# Substitutions in a nanobody against a Bacteroidota lipoyl-binding domain-containing protein

The target is a lipoyl-binding domain-containing protein from Bacteroidota.

Target sequence: MFIIDNTEYRTTLSAKYLKRKPYIIKNPKMLLAFMPGNIEEICVKKNDLVKMGEKLLVLEAMKMKNEILSPFDGKIKQVLVNKNDKVVKSQLLIELQ

Starting nanobody, numbered sequentially along its chain: QVQLVESGGGLVQAGDSLRLSCAASGRTSSIELVAWFRQAPGKEREFVAAIMWYQPIVYYADSVRGRFTISKDNAKNTVNLRMNSLKSEDTAIYYCAAIVELTEEGLQEPGYYDYWGQGTQVTVSS

In silico complex, binder last:
């Protein structure tokens, strides 16, 4: 996502100076719970191949069934939750590879 | 700071499909979630579907689940709503809206949305 480069073309820094600015590394391979909730459904298992946009699981939060989709074509490295689990914000749910 | 512009509305027949687009501009990096709402004549604005801006997480109202698909265009700051199997009750003005600070509440409540488009009319005739 945050590629660099740098966004001093889009911010005030060049790539040479990125060490000064705190950088946030979002790992798209780690799918985290965006909010506390309950795991309603798990659609995949370890080693499944998935396509971008494919539904991986359903998290019930905010009284809604939130469908969490794969961000890219990939393979399921591990599934760290089970149906009916309660999860907290930022809990790792699925890891992709 | 954020502008939202809807397009793709029109007159169609029941059973048809239609695709709405919401183009976002301005400080789009601040957006956390974009939703579609709709308002039929004489009714309150109601939630249709939403998508997280930075994560592939989607939400649907029960009345449209299975018929509508919300997605975000990887190349652009555009959120799309593909509407299949349209019914006369889907007739409404469809609005795109954005939240810059998502909370655990209010996803379905219009009052929690920071920015709104001007709307696009969808009319479904029998």
């Amino acid at each position: 996502m945050f590629i660099i480069d740098n966004t001093e073309y889009r911010t005030t820094l060049s790539a040479k100076y990125l060490k000064r600015k705190p950088y946030i590394i979002k790992n798209p391979k780690m799918l985290l719970a965006f909010m506390p909730g309950n795991i309603e459904e798990i659609c995949v298992k370890k080693n499944d191949l998935v396509k971008m946009g494919e539904k991986l699981l359903v998290l019930e939060a905010m009284k809604m069934k939130n469908e969490i989709l794969s961000p890219f074509d990939g393979k399921i490295k591990q599934v760290l939750v089970n149906k009916n689990d309660k999860v907290v914000k930022s809990q790792l749910l699925i890891e992709l590879q | 700071q954020v502008q939202l512009v809807e397009s793709g509305g029109g007159l169609v027949q029941a059973g048809d499909s239609l695709r709405l687009s919401c183009a976002a501009s301005g400080r789009t990096s601040s957006i956390e979630l974009v939703a579609w709402f709709r308002q039929a004549p004489g009714k309150e604005r109601e939630f249709v579907a939403a998508i997280m801006w930075y994560q592939p997480i989607v939400y649907y109202a029960d009345s449209v689940r299975g018929r509508f698909t919300i997605s975000k265009d990887n190349a652009k700051n555009t959120v799309n709503l593909r509407m299949n199997s349209l019914k006369s009750e889907d007739t409404a003005i469809y609005y795109c809206a954005a939240i810059v600070e998502l909370t655990e509440e209010g996803l379905q409540e219009p009052g929690y949305y920071d920015y709104w488009g001007q709307g696009t009319q969808v009319t479904v005739s029998s």

All structures and binding effects here are computed predictions, not measurements.

## T103M/E104V

Problem: What is the predicted binding consequence of T103M/E104V?

Solution: Decline. In the binder's CDR3, Thr103 grazes target Met35 and Met62, while Glu104 rests against Met35. Hydrophobic replacements might seem suited to methionines, but the mutant cannot be placed reliably on the target. Neither substitution can be blamed alone, and the starting design remains the baseline.

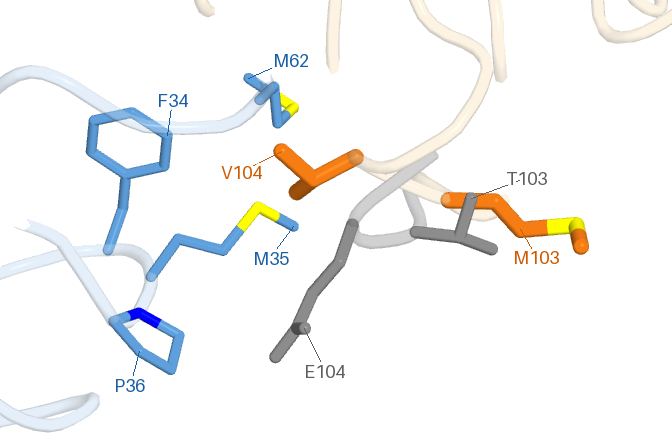
T103M/E104V laid onto the earlier pose near target Phe34, Met35, Pro36 and Met62, with old side chains gray, new ones orange and target residues blue. The close-ups each come from a single predicted structure, whose polar contacts are dashed; the text goes by what most predictions agree on, which may be fewer bonds.

## I57F

Problem: Could you check whether I57F gives the target a stronger predicted partner than the baseline?

Solution: No, a weaker one. Ile57 in CDR2 lies against target Phe34 and Ile68. Phenylalanine is also hydrophobic, yet the mutant has no dependable pose, which suggests that the ring is too bulky here. Ile57 stays.

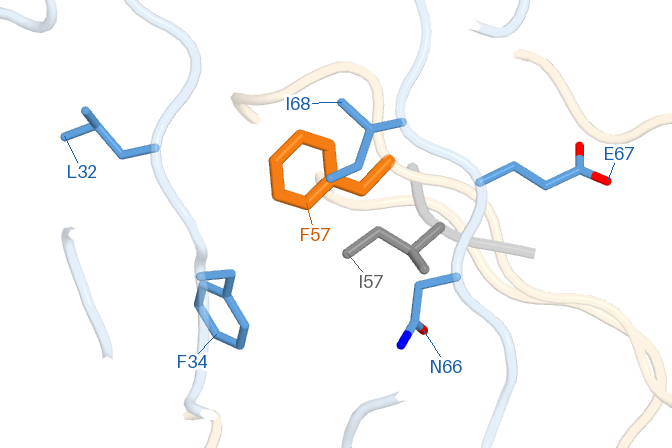
I57F near target Phe34, Asn66, Glu67 and Ile68.

## Y54F

Problem: Is Y54F predicted to be deleterious to binding?

Solution: No, it is about neutral. Tyr54 in CDR2 only brushes target Lys26. Without the hydroxyl, the ring meets target Tyr23 and Ile25, while binder Tyr59 loses target Met62. These changes may offset each other, and the baseline is unchanged.

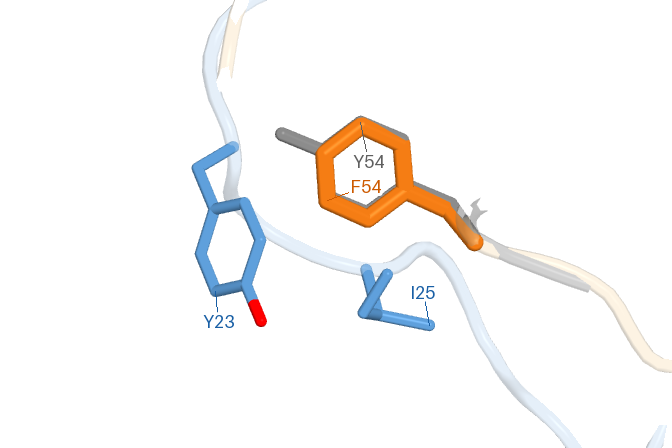
Y54F beside target Tyr23 and Ile25, with the old binder laid onto the new pose.

## Y54F/L102I

Problem: What happens to predicted affinity when Y54F/L102I is introduced?

Solution: It holds steady. Phe54 again trades a faint contact with target Lys26 for a place against Tyr23. In CDR3, Leu102 has no consistent partner, and its isomer Ile102 just reaches target Met62. So marginal a contact seems to add little, and neither substitution is kept.

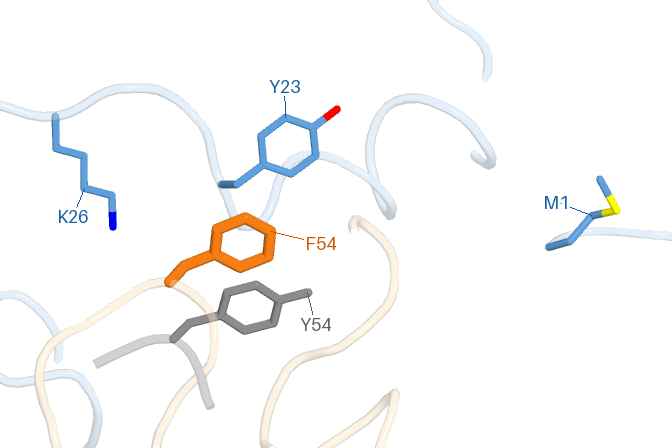
Y54F, from the double mutant, near target Met1, Tyr23 and Lys26.

## I57V

Problem: How would you sum up the modelled effect of I57V on binding?

Solution: Improvement. Valine, one carbon smaller than isoleucine, keeps the contact with target Phe34 and gives up Ile68. Elsewhere, binder Glu32 gains a salt bridge to target Lys21. Together with I57F, this suggests a tight space where a compact hydrophobic side chain lets CDR2 settle more easily. The mutant becomes the baseline.

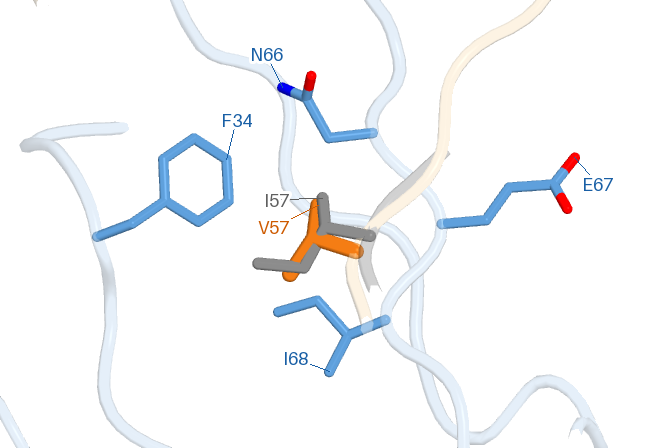
I57V beside target Phe34, Asn66, Glu67 and Ile68.

## Y59F

Problem: Does Y59F give the target a stronger partner in the predictions?

Solution: No, an equivalent one. Tyr59 in CDR2 lies against target Met62, Met64 and Asn66. Phe59 keeps these neighbours and adds Phe34, but the salt bridge from binder Glu32 to target Lys21 disappears. The hydroxyl appears dispensable, though removing it brings no net gain. The baseline keeps Tyr59.

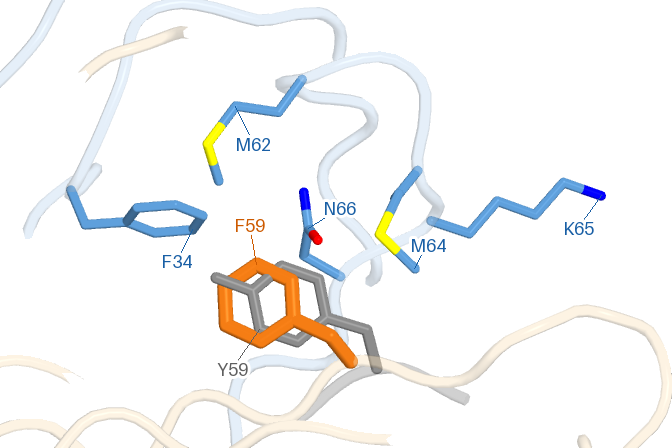
Y59F among target Phe34, Met62, Met64 and Asn66.

## E104Y

Problem: Is E104Y expected to harm binding?

Solution: No, it is roughly neutral. Glu104 in CDR3 rests on target Met35 and Pro36, whereas Tyr104 meets Phe34, Met35 and Met62. An aromatic ring is a natural match for these nonpolar residues, but the contacts do not explain why it brings no benefit. Glu104 stays.

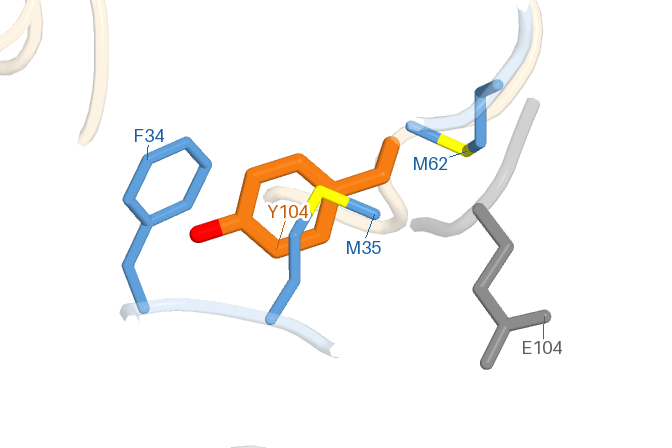
E104Y near target Phe34, Met35 and Met62, with the old binder laid onto the new pose.

## M52F/V100E

Problem: How does computed affinity respond to M52F/V100E?

Solution: It rises. Met52 in CDR2 contacts target Phe34, and Phe52 reaches both Phe34 and Met62. In CDR3, Val100 skims target Lys21, while Glu100 has no lasting partner.

The surroundings shift too. Binder Gln55 gains target Phe34, binder Val57 gains Asn66, and binder Tyr59 trades Asn66 for Lys65. Binder Phe47 and Glu104 lose target Met64 and Met35, respectively. A ring nestling between aromatic and sulfur-bearing side chains is a plausible source of the gain, but neither substitution is tested alone. Both enter the baseline.

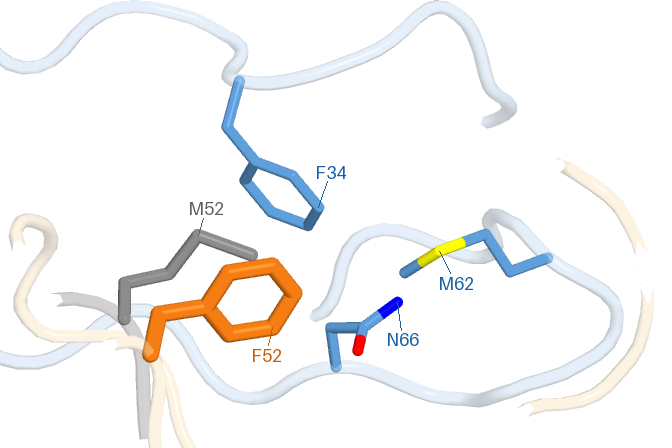
M52F, from the double mutant, beside target Phe34, Met62 and Asn66.

## V58L

Problem: Which verdict describes the predicted binding consequence of V58L?

Solution: Decline, and a steep one. Val58 in CDR2 hydrogen-bonds backbone to backbone with target Glu67 and lies against Glu67 and Leu69, both in a strand. The leucine mutant yields no trustworthy pose. Valine's beta-branched shape favors an extended backbone, so the longer leucine may disturb this pairing or crowd it. Val58 is retained.

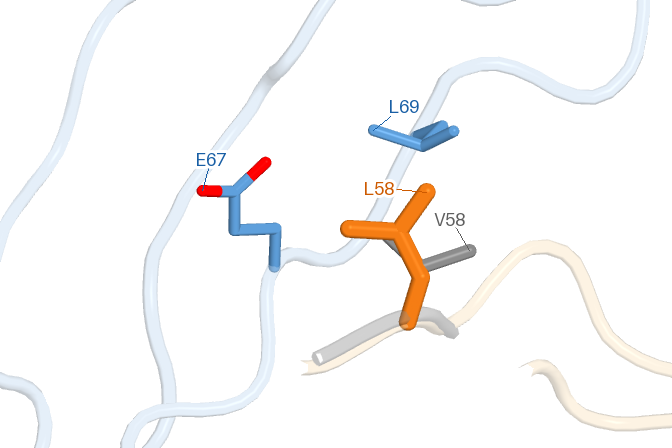
V58L next to target Glu67 and Leu69.

## P56A

Problem: Could you check whether P56A makes a stronger modelled partner than the baseline?

Solution: No, a weaker one. Pro56 in CDR2 shares a backbone hydrogen bond with target Leu69 and also nestles against it. Ala56 preserves both interactions and adds target Pro71, while binder Gln55 loses target Phe34. The local contacts offer no clear reason for the drop. Pro56 stays.

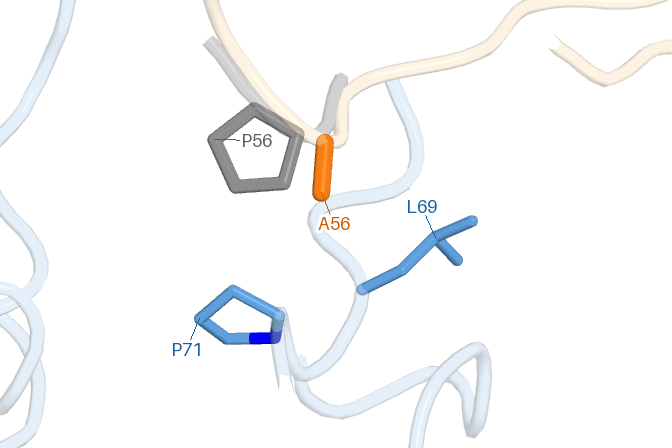
P56A beside target Leu69 and Pro71.

## G106P

Problem: Do the predictions find G106P deleterious?

Solution: Yes, deleterious. Gly106 in CDR3 has only a glancing contact with target Met62, as does Pro106. Binder Phe47 and Gln108 even gain contact with target Met64, so the contacts do not account for the loss. Proline may forbid a loop shape that flexible glycine allows. The baseline keeps Gly106.

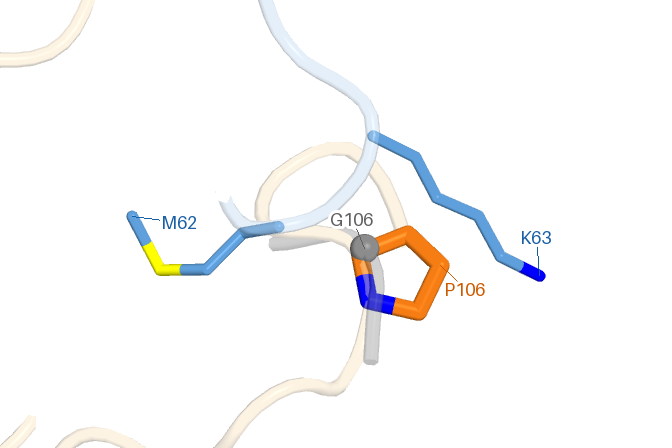
G106P near target Met62 and Lys63.

## T103S

Problem: What happens to expected affinity with T103S?

Solution: It stays about level. Serine keeps threonine's hydroxyl and drops its methyl group, and both only graze target Met35 and Met62 from CDR3. Binder Gln108 picks up target Met64, while binder Leu102 loses Met35. The methyl group seems to matter little, and the substitution is not adopted.

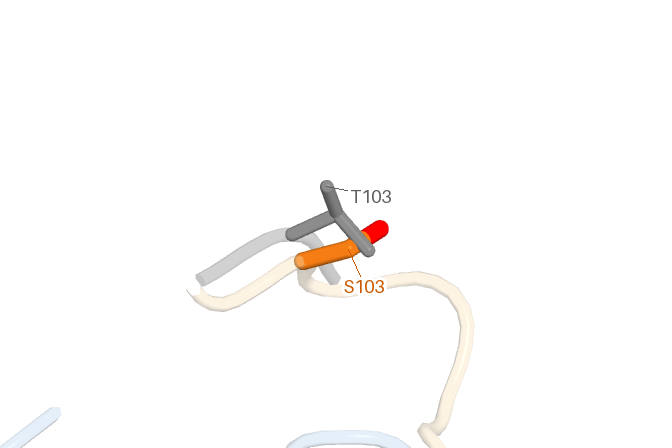
T103S, with no target residue close enough to be drawn.

## F52I

Problem: What does F52I do to computed binding?

Solution: Decline, by a wide margin. Phe52 in CDR2 spans target Phe34 and Met62, and with isoleucine there the complex has no reliable arrangement. Since the earlier Met52 does support a pose, this site probably needs reach or shape that a shorter, beta-branched side chain lacks. Phe52 remains.

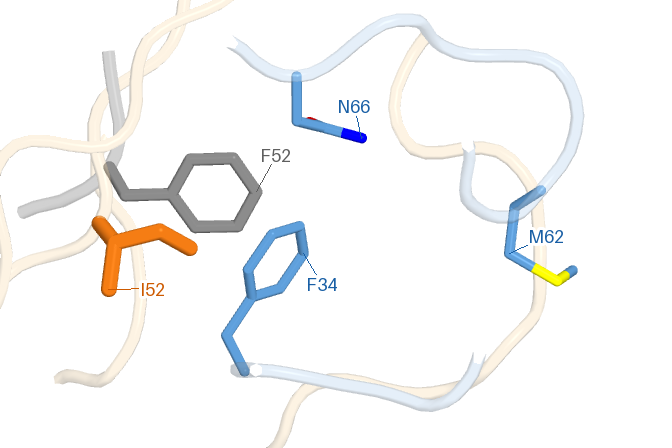
F52I near target Phe34, Met62 and Asn66.

## Y59G

Problem: Would you check whether Y59G offers the target a stronger predicted partner?

Solution: Yes, a far stronger one. Tyr59 in CDR2 presses against target Met64 and Lys65, which Gly59 hardly reaches. However, binder Phe47 regains target Met64, binder Glu104 regains Met35, and binder Gln108 forms a hydrogen bond to the backbone of target Lys63. Binder Gln55 and Leu102 lose target Phe34 and Met35, respectively.

Keeping the ring in Y59F changes little, so its bulk may be what prevents the framework and CDR3 from closing around this part of the target. The mutant becomes the baseline.

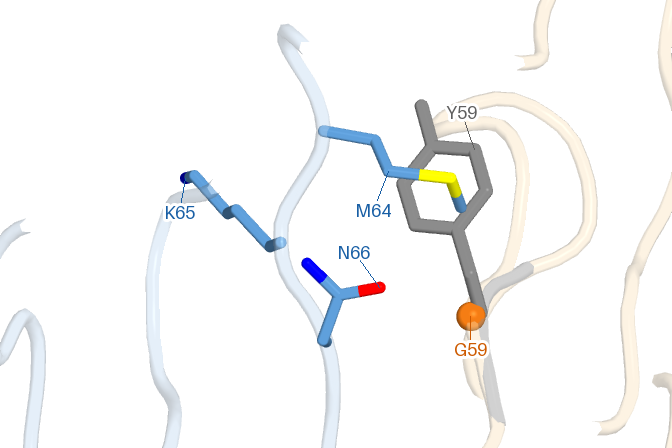
Y59G beside target Met64, Lys65 and Asn66.

## V57D/L107E

Problem: Is V57D/L107E deleterious to modelled binding?

Solution: Yes, severely. Val57 in CDR2 now touches target Phe34, Asn66 and Ile68, and Asp57 retains only Ile68. Leu107 in CDR3 lies against target Met62 and shares a backbone hydrogen bond with it; Glu107 loses both interactions and meets Met64. Binder Tyr54 and Gln108 gain target Tyr23 and Met64, respectively.

Charges are probably costly against these largely nonpolar surfaces, though each substitution's share is unknown. Both are discarded.

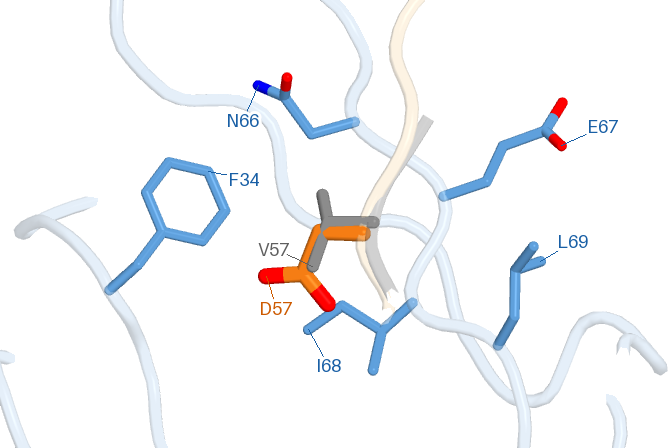
V57D, from the double mutant, near target Phe34, Asn66 and Ile68.

## L102S

Problem: What becomes of predicted affinity when L102S is introduced?

Solution: It falls. In this baseline, Leu102 in CDR3 sits against target Met62, whereas the small, polar Ser102 merely skims Met35 and Met62. Lost hydrophobic contact is a likely cause, consistent with isoleucine being tolerated in the earlier Y54F/L102I mutant. Leu102 stays.

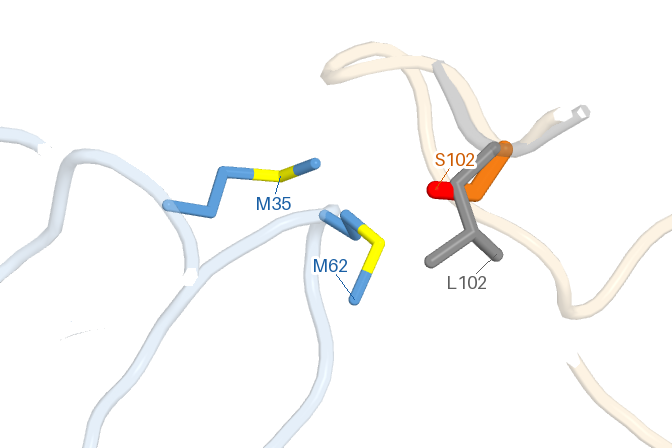
L102S near target Met35 and Met62.

## P56F

Problem: What verdict captures the expected binding consequence of P56F?

Solution: None. Like Pro56, Phe56 in CDR2 lies against target Leu69 and keeps the backbone hydrogen bond to it, and it also reaches Pro71. Alanine has the same partners yet fares worse, so side-chain surface may matter more here than proline's rigidity. The baseline is unchanged.

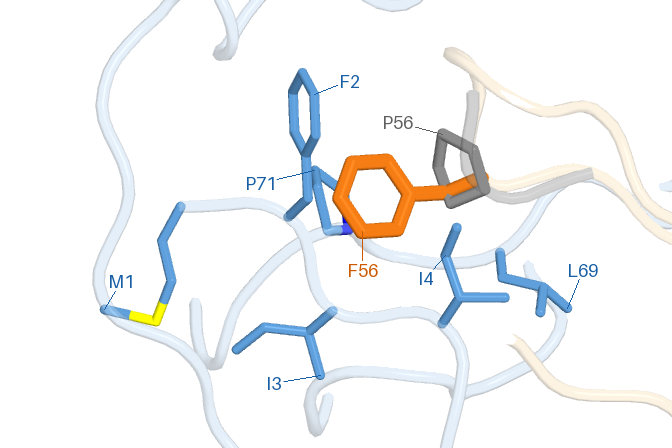
P56F near target Leu69, Pro71 and the N-terminal residues, with the old binder laid onto the new pose.

## The resulting design and the target's preferences

The best design carries M52F/I57V/Y59G/V100E. It is predicted to bind far better than the starting nanobody, and its interface is modelled with confidence.

Final sequence: QVQLVESGGGLVQAGDSLRLSCAASGRTSSIELVAWFRQAPGKEREFVAAIFWYQPVVGYADSVRGRFTISKDNAKNTVNLRMNSLKSEDTAIYYCAAIEELTEEGLQEPGYYDYWGQGTQVTVSS

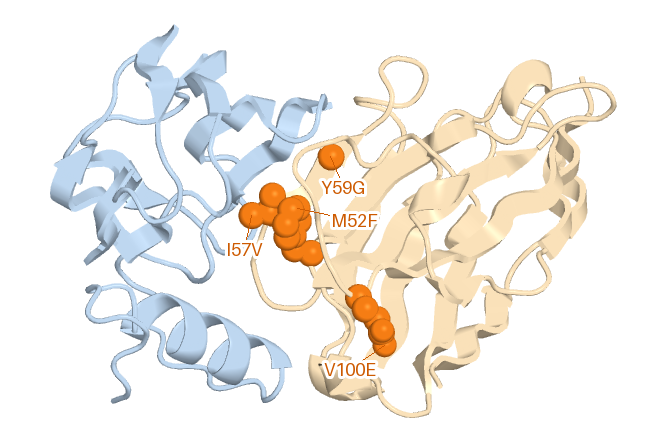
The final complex, with the target pale blue, the binder pale orange and side chains that differ from the start shown as orange spheres.

The predictions favor a CDR2 that pairs with the target's strand through backbone hydrogen bonds, from binder Val58 to target Glu67 and from binder Pro56 to target Leu69. The binder's framework supports this with Tyr60 against Glu67 and a salt bridge from Arg65 to the same residue. Position 58 prefers valine to leucine, while position 56 accepts proline or phenylalanine better than alanine.

Around target Phe34 and Met62, the models favor hydrophobic side chains of the right shape: phenylalanine at binder position 52, compact valine at 57, and leucines at 102 and 107. Glycine at 59 appears to leave room for binder Phe47 to meet target Met64 and for binder Gln108 to bond to the backbone of target Lys63. Binder positions 54, 103 and 104 tolerate Phe, Ser and Tyr, respectively, without gain, and the contribution of Glu100 is unresolved.

The predictions argue against a ring at binder position 57 or 59, isoleucine at 52, serine at 102 and proline at 106, as well as the pairs T103M/E104V and V57D/L107E. Overall, they favor a close fit along the target's strand and nonpolar patch, even when that means removing a side chain that already touches the target.